# A nanobody against the helical face of a chemotaxis protein

The target, a chemotaxis protein or one domain of it: MKTLPVEELRELLAAVSSHGDWHLLEIETDLQQTAFLLDEAIEKLGNSFMTVYAHLMEQQAAIQLLADAGKLQVEEVAQLQVFQDNIGQEVNKVVTGMQFQDMTNQLLQRTINRVHGLKMLLQELSSHQFPMSADDEKEEIRQFIRQLNQNFDQGSQHLTGSLRKSVSQQDMATGEIDLF

The starting nanobody: QVQLVESGGGLVQPGGSLRLSCAASGSSFSVLATGWYRQAPGKQRELVAHIFSSGNILYADSVKGRFTISRDNAKNTVYLQMNSLKPEDTAVYYCNENSFTRPTPGSRSWKLYDSWGQGTQVTVSS

Predicted starting complex, target first:
Amino acid sequence: MKTLPVEELRELLAAVSSHGDWHLLEIETDLQQTAFLLDEAIEKLGNSFMTVYAHLMEQQAAIQLLADAGKLQVEEVAQLQVFQDNIGQEVNKVVTGMQFQDMTNQLLQRTINRVHGLKMLLQELSSHQFPMSADDEKEEIRQFIRQLNQNFDQGSQHLTGSLRKSVSQQDMATGEIDLF
Amino acid sequence: QVQLVESGGGLVQPGGSLRLSCAASGSSFSVLATGWYRQAPGKQRELVAHIFSSGNILYADSVKGRFTISRDNAKNTVYLQMNSLKPEDTAVYYCNENSFTRPTPGSRSWKLYDSWGQGTQVTVSS
Repeated sequence: MKTLPVEELRELLAAVSSHGDWHLLEIETDLQQTAFLLDEAIEKLGNSFMTVYAHLMEQQAAIQLLADAGKLQVEEVAQLQVFQDNIGQEVNKVVTGMQFQDMTNQLLQRTINRVHGLKMLLQELSSHQFPMSADDEKEEIRQFIRQLNQNFDQGSQHLTGSLRKSVSQQDMATGEIDLF
Repeated sequence: QVQLVESGGGLVQPGGSLRLSCAASGSSFSVLATGWYRQAPGKQRELVAHIFSSGNILYADSVKGRFTISRDNAKNTVYLQMNSLKPEDTAVYYCNENSFTRPTPGSRSWKLYDSWGQGTQVTVSS
């Protein structure tokens, strides 16, 4: 008849949970720092792009006024139209590229939530409320294990269900640009 | 969506004055440029004046010294003060605004807009 090594199992669970909790805390912190830096980079790049775009509109308006006043030759007007079309295409590419950064931030936040959820599950495991006597308290140990398994399954299903959003390539490619 | 409403048009005698207003409504939009254009019957639409987010201002040669564009940021309104009006200024005047939206939490990325009003008639005649 084998005796269940309850104290050794308790010590193993405590060690795994303590080391896991420490590493998950570090991972969560690094992911939060990464999300913060990405948000700052997106804001700075977006602001700089909008400033460049505003100056391009100033330049286009000035060119239009020269054309309206008859101060540009026909060949010059045609060449400037080509330049404006090329710039418009590049503007479209920049706007589309900034949408990839937004989707990357969404995925990063999803990952942070999964790490946090796993950390909470490990903290529940580190709560060693096992009875000391295995023979007299087997049913309490069984009930505790069943409850942990239910909490783990519910937590895992909740994280999977509430975080299951697909990001399609179609959505990333279809940014809208309204040019002058 | 940005909605633009022009007002202040009407009938005026040569040498008179009018003040056009372009009121913008909409949330979360940042303005890059606002301008006035005009279109006389049978003619192409032409740029009259532009004011940019930088504060820079451009005027068509035909209106320099007579027209003044200005912005009231508190009211989200751009004005065109038209003085010494001539019969040649007779046209439908349109407001144009170029703007963008920023991403918000859980929202789409940056988007650019080119918005136009419905126009207001200006008639200069005896």

The site is mostly helical. The target's Met50, Tyr53, Met57, Ala61, Leu65 and Val95 offer nonpolar surface, while its Glu43, Glu58 and Lys71 offer charges. All structures and binding effects described here are computed, not measured. Numbering runs sequentially along each chain, without an antibody scheme. Each trial modifies the template, the best design so far.

## Trial 1: Phe52 to Arg, Trp110 to Tyr, Tyr113 to His

In the binder, Phe52 (CDR2) lies against the target's Met57, Glu58 and Ala61. In CDR3, Trp110 covers the target's Gly46, Met50 and Met98, and Tyr113 grazes its Asp178. The combination is strongly disfavored by the calculation, and no reliable pose emerges. Shrinking the tryptophan may cost nonpolar contact, but the three effects cannot be separated.

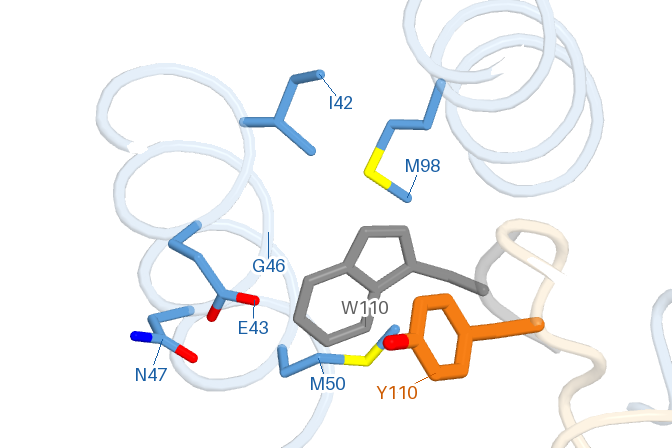
Trp110 (gray) to Tyr (orange), overlaid on the template's pose near the target's Gly46, Met50 and Met98 (blue). Throughout, dashed lines are the polar contacts of just the one model drawn; the description keeps to bonds found in a majority of the models.

## Trial 2: Phe52 to Leu

The same phenylalanine, beside the target's Met57, Glu58 and Ala61, now changes alone. The substitution is predicted to be harmless but brings no clear gain, so the template stays. The pose shifts and leucine meets the target's Ala54 and Glu58, suggesting that an aromatic ring is dispensable here.

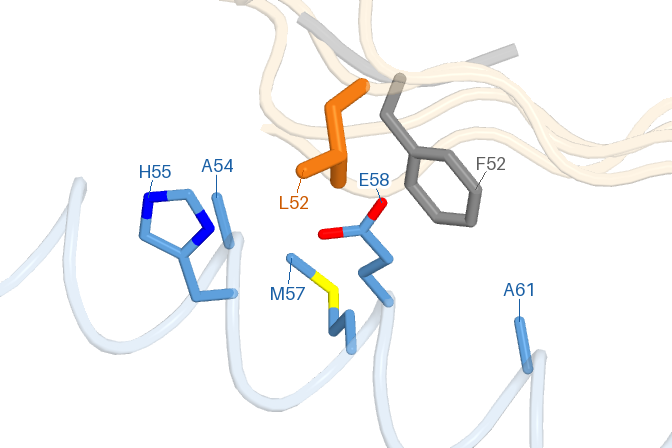
Phe52 to Leu, with the target's Ala54, Met57, Glu58 and Ala61.

## Trial 3: Pro103 to Leu

The binder's Pro103, in CDR3, has no lasting target contact. Replacing it is predicted to weaken binding. Leucine finds no partner either, while the binder's Arg102 loses its hydrogen bond to the target's Asn47 and Trp110 leaves the target's Met50. Proline may have been shaping the loop in this template.

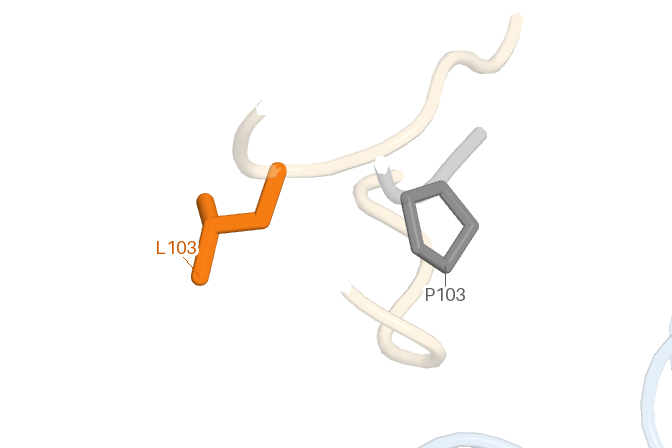
Pro103 to Leu, with the old binder overlaid on the new pose and no target residue close enough to draw.

## Trial 4: Ser54 to Arg, Tyr59 to Leu, Leu112 to Ile

The binder's Ser54 hydrogen-bonds to the target's Glu58, Tyr59 brushes its Leu65, and Leu112 rests against its Met50, Tyr53 and Val95. The set is predicted to be harmful. Arg54 forms a salt bridge with Glu58 and a hydrogen bond to the target's His55, but Ile112 loses Val95 and the binder's Leu58 loses Leu65. The polar gains may not repay the lost packing.

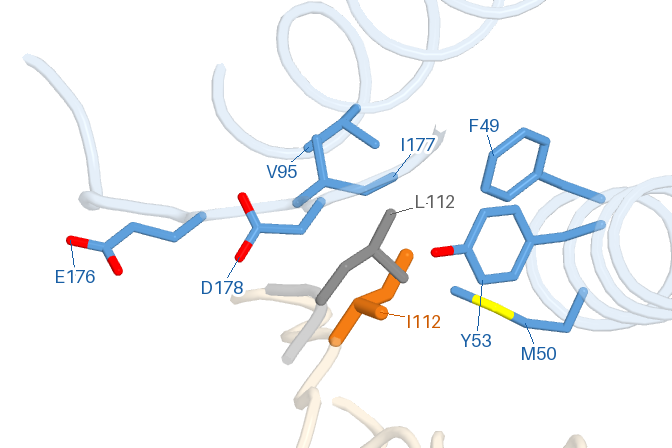
Leu112 to Ile, with the target's Phe49, Met50, Tyr53 and Val95.

## Trial 5: Leu58 to Phe, Asn98 to Ile, Leu112 to Asp

On the binder, Leu58 touches the target's Ala61, Ala62 and Leu65, Asn98 its Met57, and Leu112 its Met50, Tyr53 and Val95. These substitutions are predicted to weaken binding greatly, leaving the pose uncertain. One plausible cause is the cost of stripping water from a charged aspartate in nonpolar surroundings.

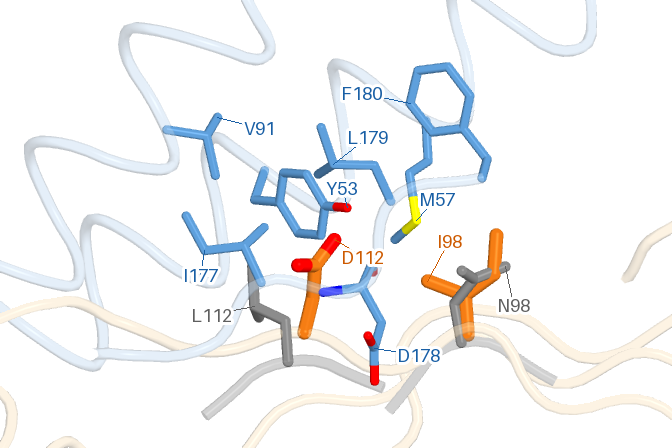
Leu112 to Asp and Asn98 to Ile, overlaid on the template's pose near the target's Tyr53, Met57 and Val91.

## Trial 6: Leu32 to Val, Thr34 to Ser, Phe52 to Lys, Ser109 to Gly

The binder's Leu32 (CDR1) contacts the target's Tyr53 and Met57, while Thr34 has no steady partner. Phe52 sits by the target's Met57, Glu58 and Ala61, and Ser109 hydrogen-bonds to its Gln99. The calculation favors this variant, which becomes the template.

In a shifted pose, Val32 meets the target's Met50, Tyr53 and Ala54, and Gly109 gives up the hydrogen bond. Lys52 lies along the target's Ala54, hydrogen-bonds to its His55 and forms a salt bridge with Glu58. A flexible chain with a positive tip plausibly suits this partly acidic patch, although all four substitutions share the result.

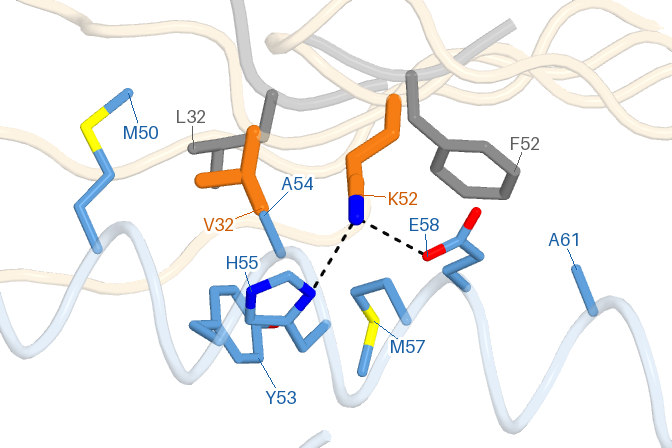
Phe52 to Lys and Leu32 to Val, with the target's Met50, Tyr53, Ala54, His55 and Glu58.

## Trial 7: Ser30 to Ile

The binder's Ser30, in CDR1, now touches the target's Met50. Isoleucine here is predicted to be very harmful, and the complex cannot be placed reliably. The contacts do not explain why, since a nonpolar side chain would ordinarily suit methionine.

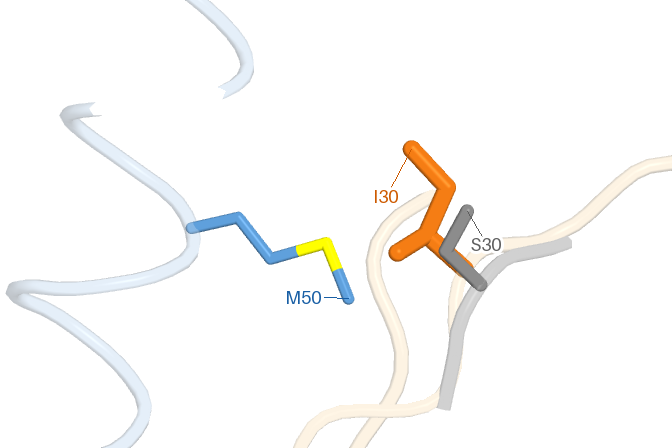
Ser30 to Ile, overlaid on the template's pose beside the target's Met50.

## Trial 8: His50 to Phe, Leu58 to Val, Arg108 to Leu

In the binder, His50 lies against the target's Met57, Glu58 and Ala61, and Leu58 against its Ala61 and Ala62. Arg108 has no steady partner. The calculation strongly disfavors the trio and yields no dependable pose. Altering both CDR2 contacts may spoil the fit around Ala61.

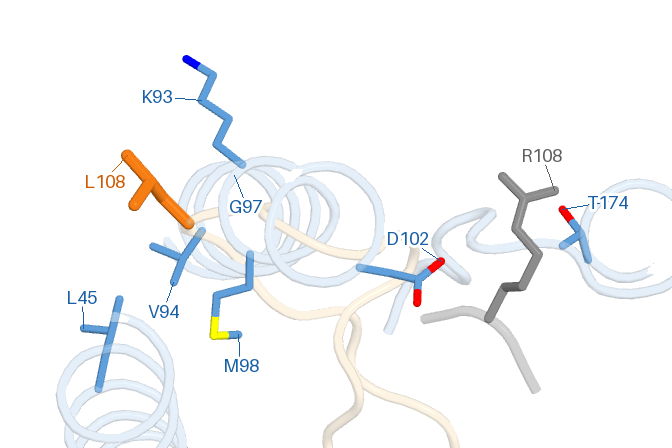
Arg108 to Leu, overlaid on the template's pose near the target's Gly97, Met98 and Asp102.

## Trial 9: Lys52 to Tyr

The binder's Lys52 engages the target's Ala54, His55 and Glu58. Tyrosine is predicted to weaken binding, so lysine stays. The ring contacts the target's Met57 and Glu58 without the salt bridge or the hydrogen bond to His55, suggesting that those polar interactions matter in this template.

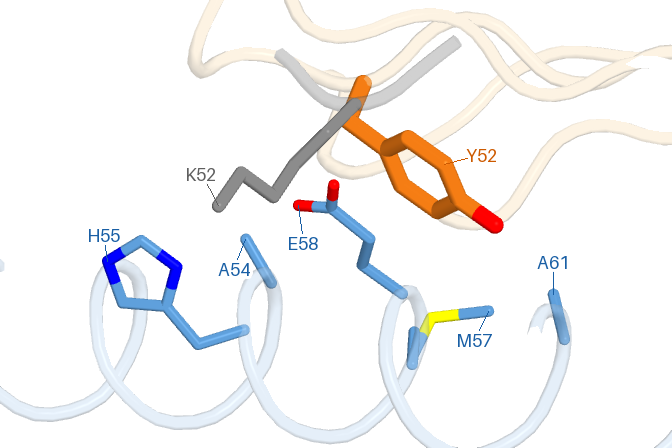
Lys52 to Tyr, with the target's Ala54, His55, Met57 and Glu58.

## Trial 10: Asn56 to Arg, Asn98 to Ile, Ser107 to Trp, Arg108 to Asn

The binder's Asn56 skims the target's Glu58 and Asn98 touches its Met57, while Ser107 and Arg108 lack lasting contacts. Together the substitutions are predicted to be very harmful. No trustworthy pose remains to show why, although Ile98 also featured in the strongly disfavored trial 5.

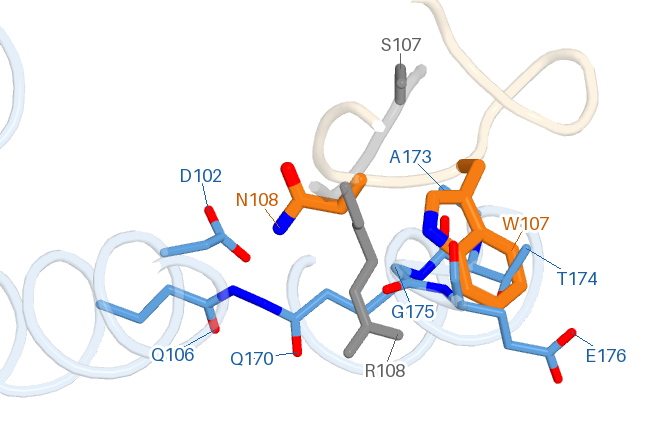
Arg108 to Asn and Ser107 to Trp, overlaid on the template's pose near the target's Asp102, Gln106 and Thr174.

## Trial 11: Ser30 to Glu, Val32 to Ile, His50 to Leu, Arg108 to Ser

The binder's Ser30 and Val32 share the target's Met50, with Val32 also reaching its Tyr53 and Ala54. His50 covers the target's Met57, Glu58 and Ala61, and Arg108 is unpartnered. Binding is predicted to weaken sharply, with no well-defined pose. Added charge and bulk near Met50 could contribute, as could losing the histidine.

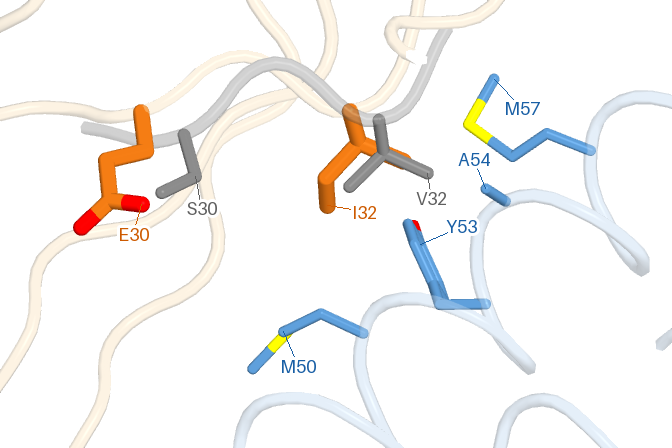
Val32 to Ile and Ser30 to Glu, with the target's Met50, Tyr53, Ala54 and Met57.

## Trial 12: Ser30 to Ile, Pro103 to Leu, Leu112 to Ile

On the binder, Ser30 touches the target's Met50, Pro103 grazes its Gln101, and Leu112 contacts its Phe49, Tyr53 and Val95. The combination is predicted to strengthen binding and becomes the template.

The pose shifts. Ile30 rests on the target's Met50, Leu103 reaches its Thr96 and Gln99, and Ile112 meets its Tyr53, Val91, Asn92 and Val95. The binder's Phe100 also moves onto Tyr53 and Val95. Each substitution was disfavored earlier, alone or in company, so their value probably depends on the surrounding sequence and the new pose.

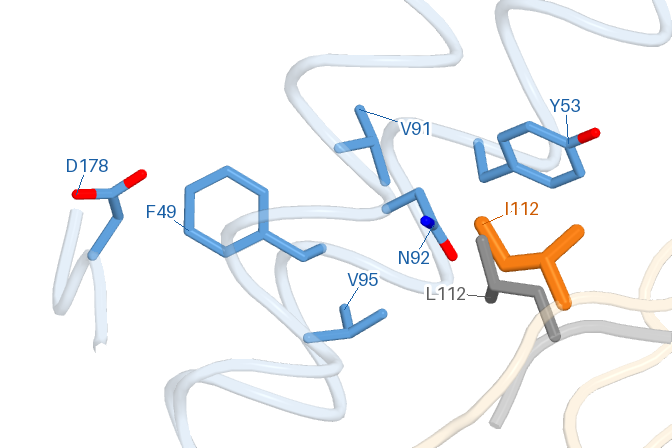
Leu112 to Ile, with the target's Phe49, Tyr53, Val91, Asn92 and Val95.

## Trial 13: Leu103 to Tyr, Ser107 to Lys, Arg108 to Ile

The binder's Leu103 lies against the target's Thr96 and Gln99. Ser107 now hydrogen-bonds to the target's Asp102, and Arg108 forms a salt bridge with its Asp39. This set is strongly disfavored by the calculation, and the pose becomes uncertain. Isoleucine cannot pair with an acid, which may account for part of the loss.

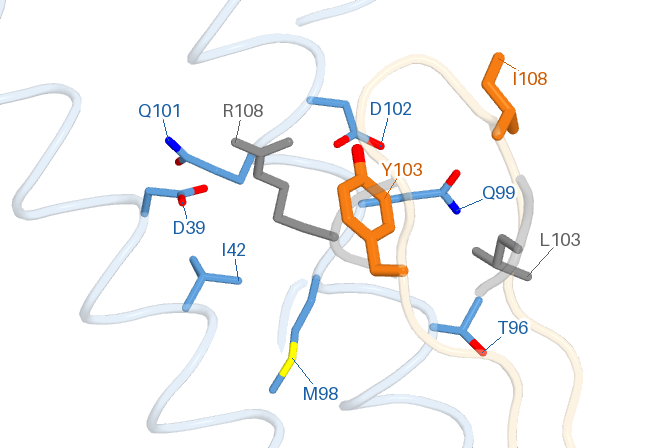
Arg108 to Ile and Leu103 to Tyr, overlaid on the template's pose near the target's Asp39, Thr96, Gln99 and Asp102.

## Trial 14: Ile57 to Thr

The binder's Ile57, in CDR2, makes no steady target contact. Threonine is predicted to be helpful and is carried forward. It has no steady partner either, but the binder's Asn98 gains contact with the target's Tyr53, while Asn56 loses a hydrogen bond to the target's Glu58. The effect appears indirect, and the contacts do not clearly explain it.

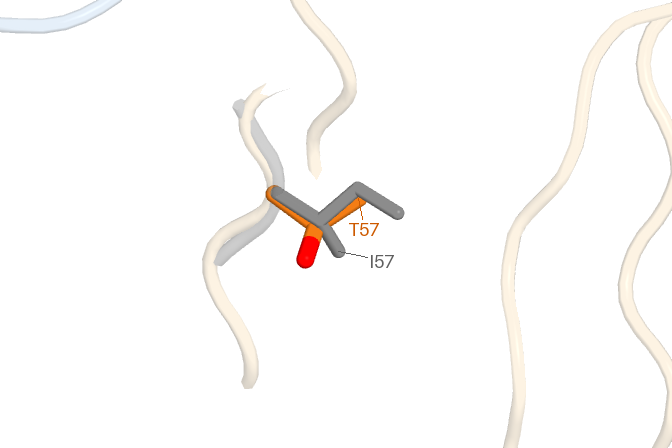
Ile57 to Thr, with no target residue close enough to draw.

## Trial 15: His50 to Tyr, Ser53 to Ile, Leu103 to Gly

The binder's His50 contacts the target's Met57, Glu58 and Ala61, Ser53 brushes its Ala54, and Leu103 meets its Thr96 and Gln99. A large weakening of binding is predicted. Tyr50 keeps the histidine's partners, but Ile53 and Gly103 have none, and the binder's Leu47 loses the target's Gln64 and Asp68. These losses at both ends of the interface may add up.

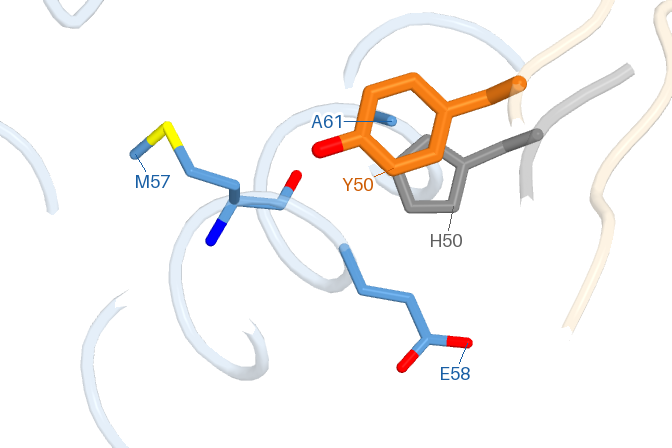
His50 to Tyr, with the target's Met57, Glu58 and Ala61.

## Trial 16: Leu103 to Asn

The binder's Leu103, against the target's Thr96 and Gln99, changes alone. The calculation disfavors asparagine, which holds neither contact. As the pose shifts, the binder's Phe100 leaves the target's Tyr53 and Val95, and Ser107 loses its hydrogen bond to the target's Asp102. In this template, leucine seems to help seat CDR3.

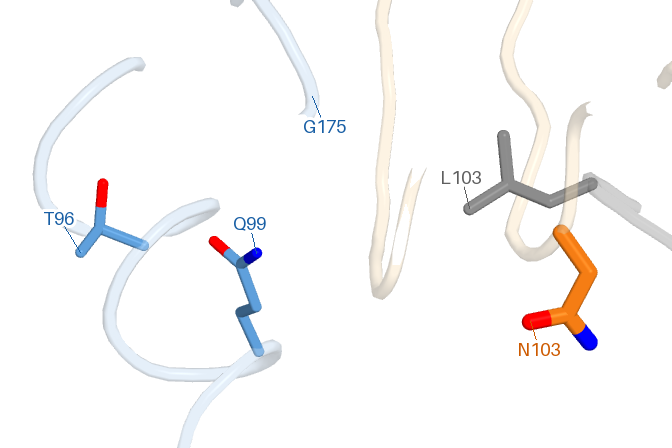
Leu103 to Asn, with the target's Thr96, Gln99 and Gly175.

## What the target wants from a binder

The best design comes from trial 14 and carries Ile30, Val32, Ser34, Lys52, Thr57, Leu103, Gly109 and Ile112. It is predicted to bind far more strongly than the starting nanobody, with a confidently modelled interface.

Its sequence: QVQLVESGGGLVQPGGSLRLSCAASGSSFIVVASGWYRQAPGKQRELVAHIKSSGNTLYADSVKGRFTISRDNAKNTVYLQMNSLKPEDTAVYYCNENSFTRLTPGSRGWKIYDSWGQGTQVTVSS

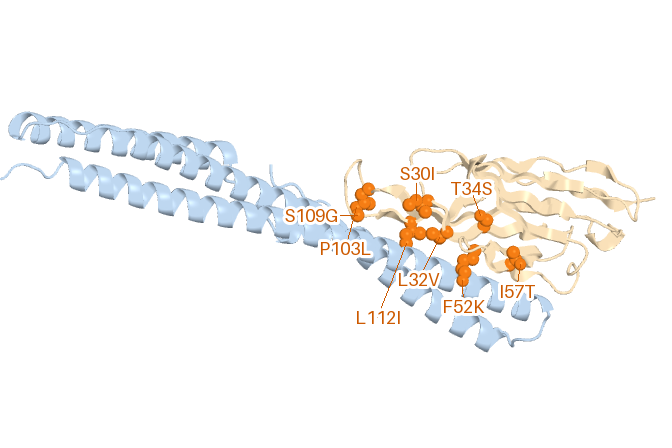
The final complex, with the target pale blue, the binder pale orange and side chains that differ from the start as orange spheres.

The predictions favor nonpolar side chains over the target's Met50, Tyr53 and Val95, supplied by the binder's Ile30, Val32, Phe100, Trp110 and Ile112. The binder's Leu47, His50 and Leu58 continue the packing around the target's Ala61, and Asn98 touches its Tyr53 and Met57. Positive charges meet the target's acids: the binder's Lys52 pairs with Glu58, Arg102 with Glu43, and Arg108 with Asp39 and Glu43.

Single substitutions support the binder's Lys52 over tyrosine, Leu103 over asparagine and Thr57 over isoleucine. Evidence from combined substitutions is less direct, but cautions against a charge at binder position 112 and against replacing His50, Asn98, Arg108 or Trp110. Ile30 and Leu103 are best not introduced singly, since the calculation favors them only in the company of each other and Ile112.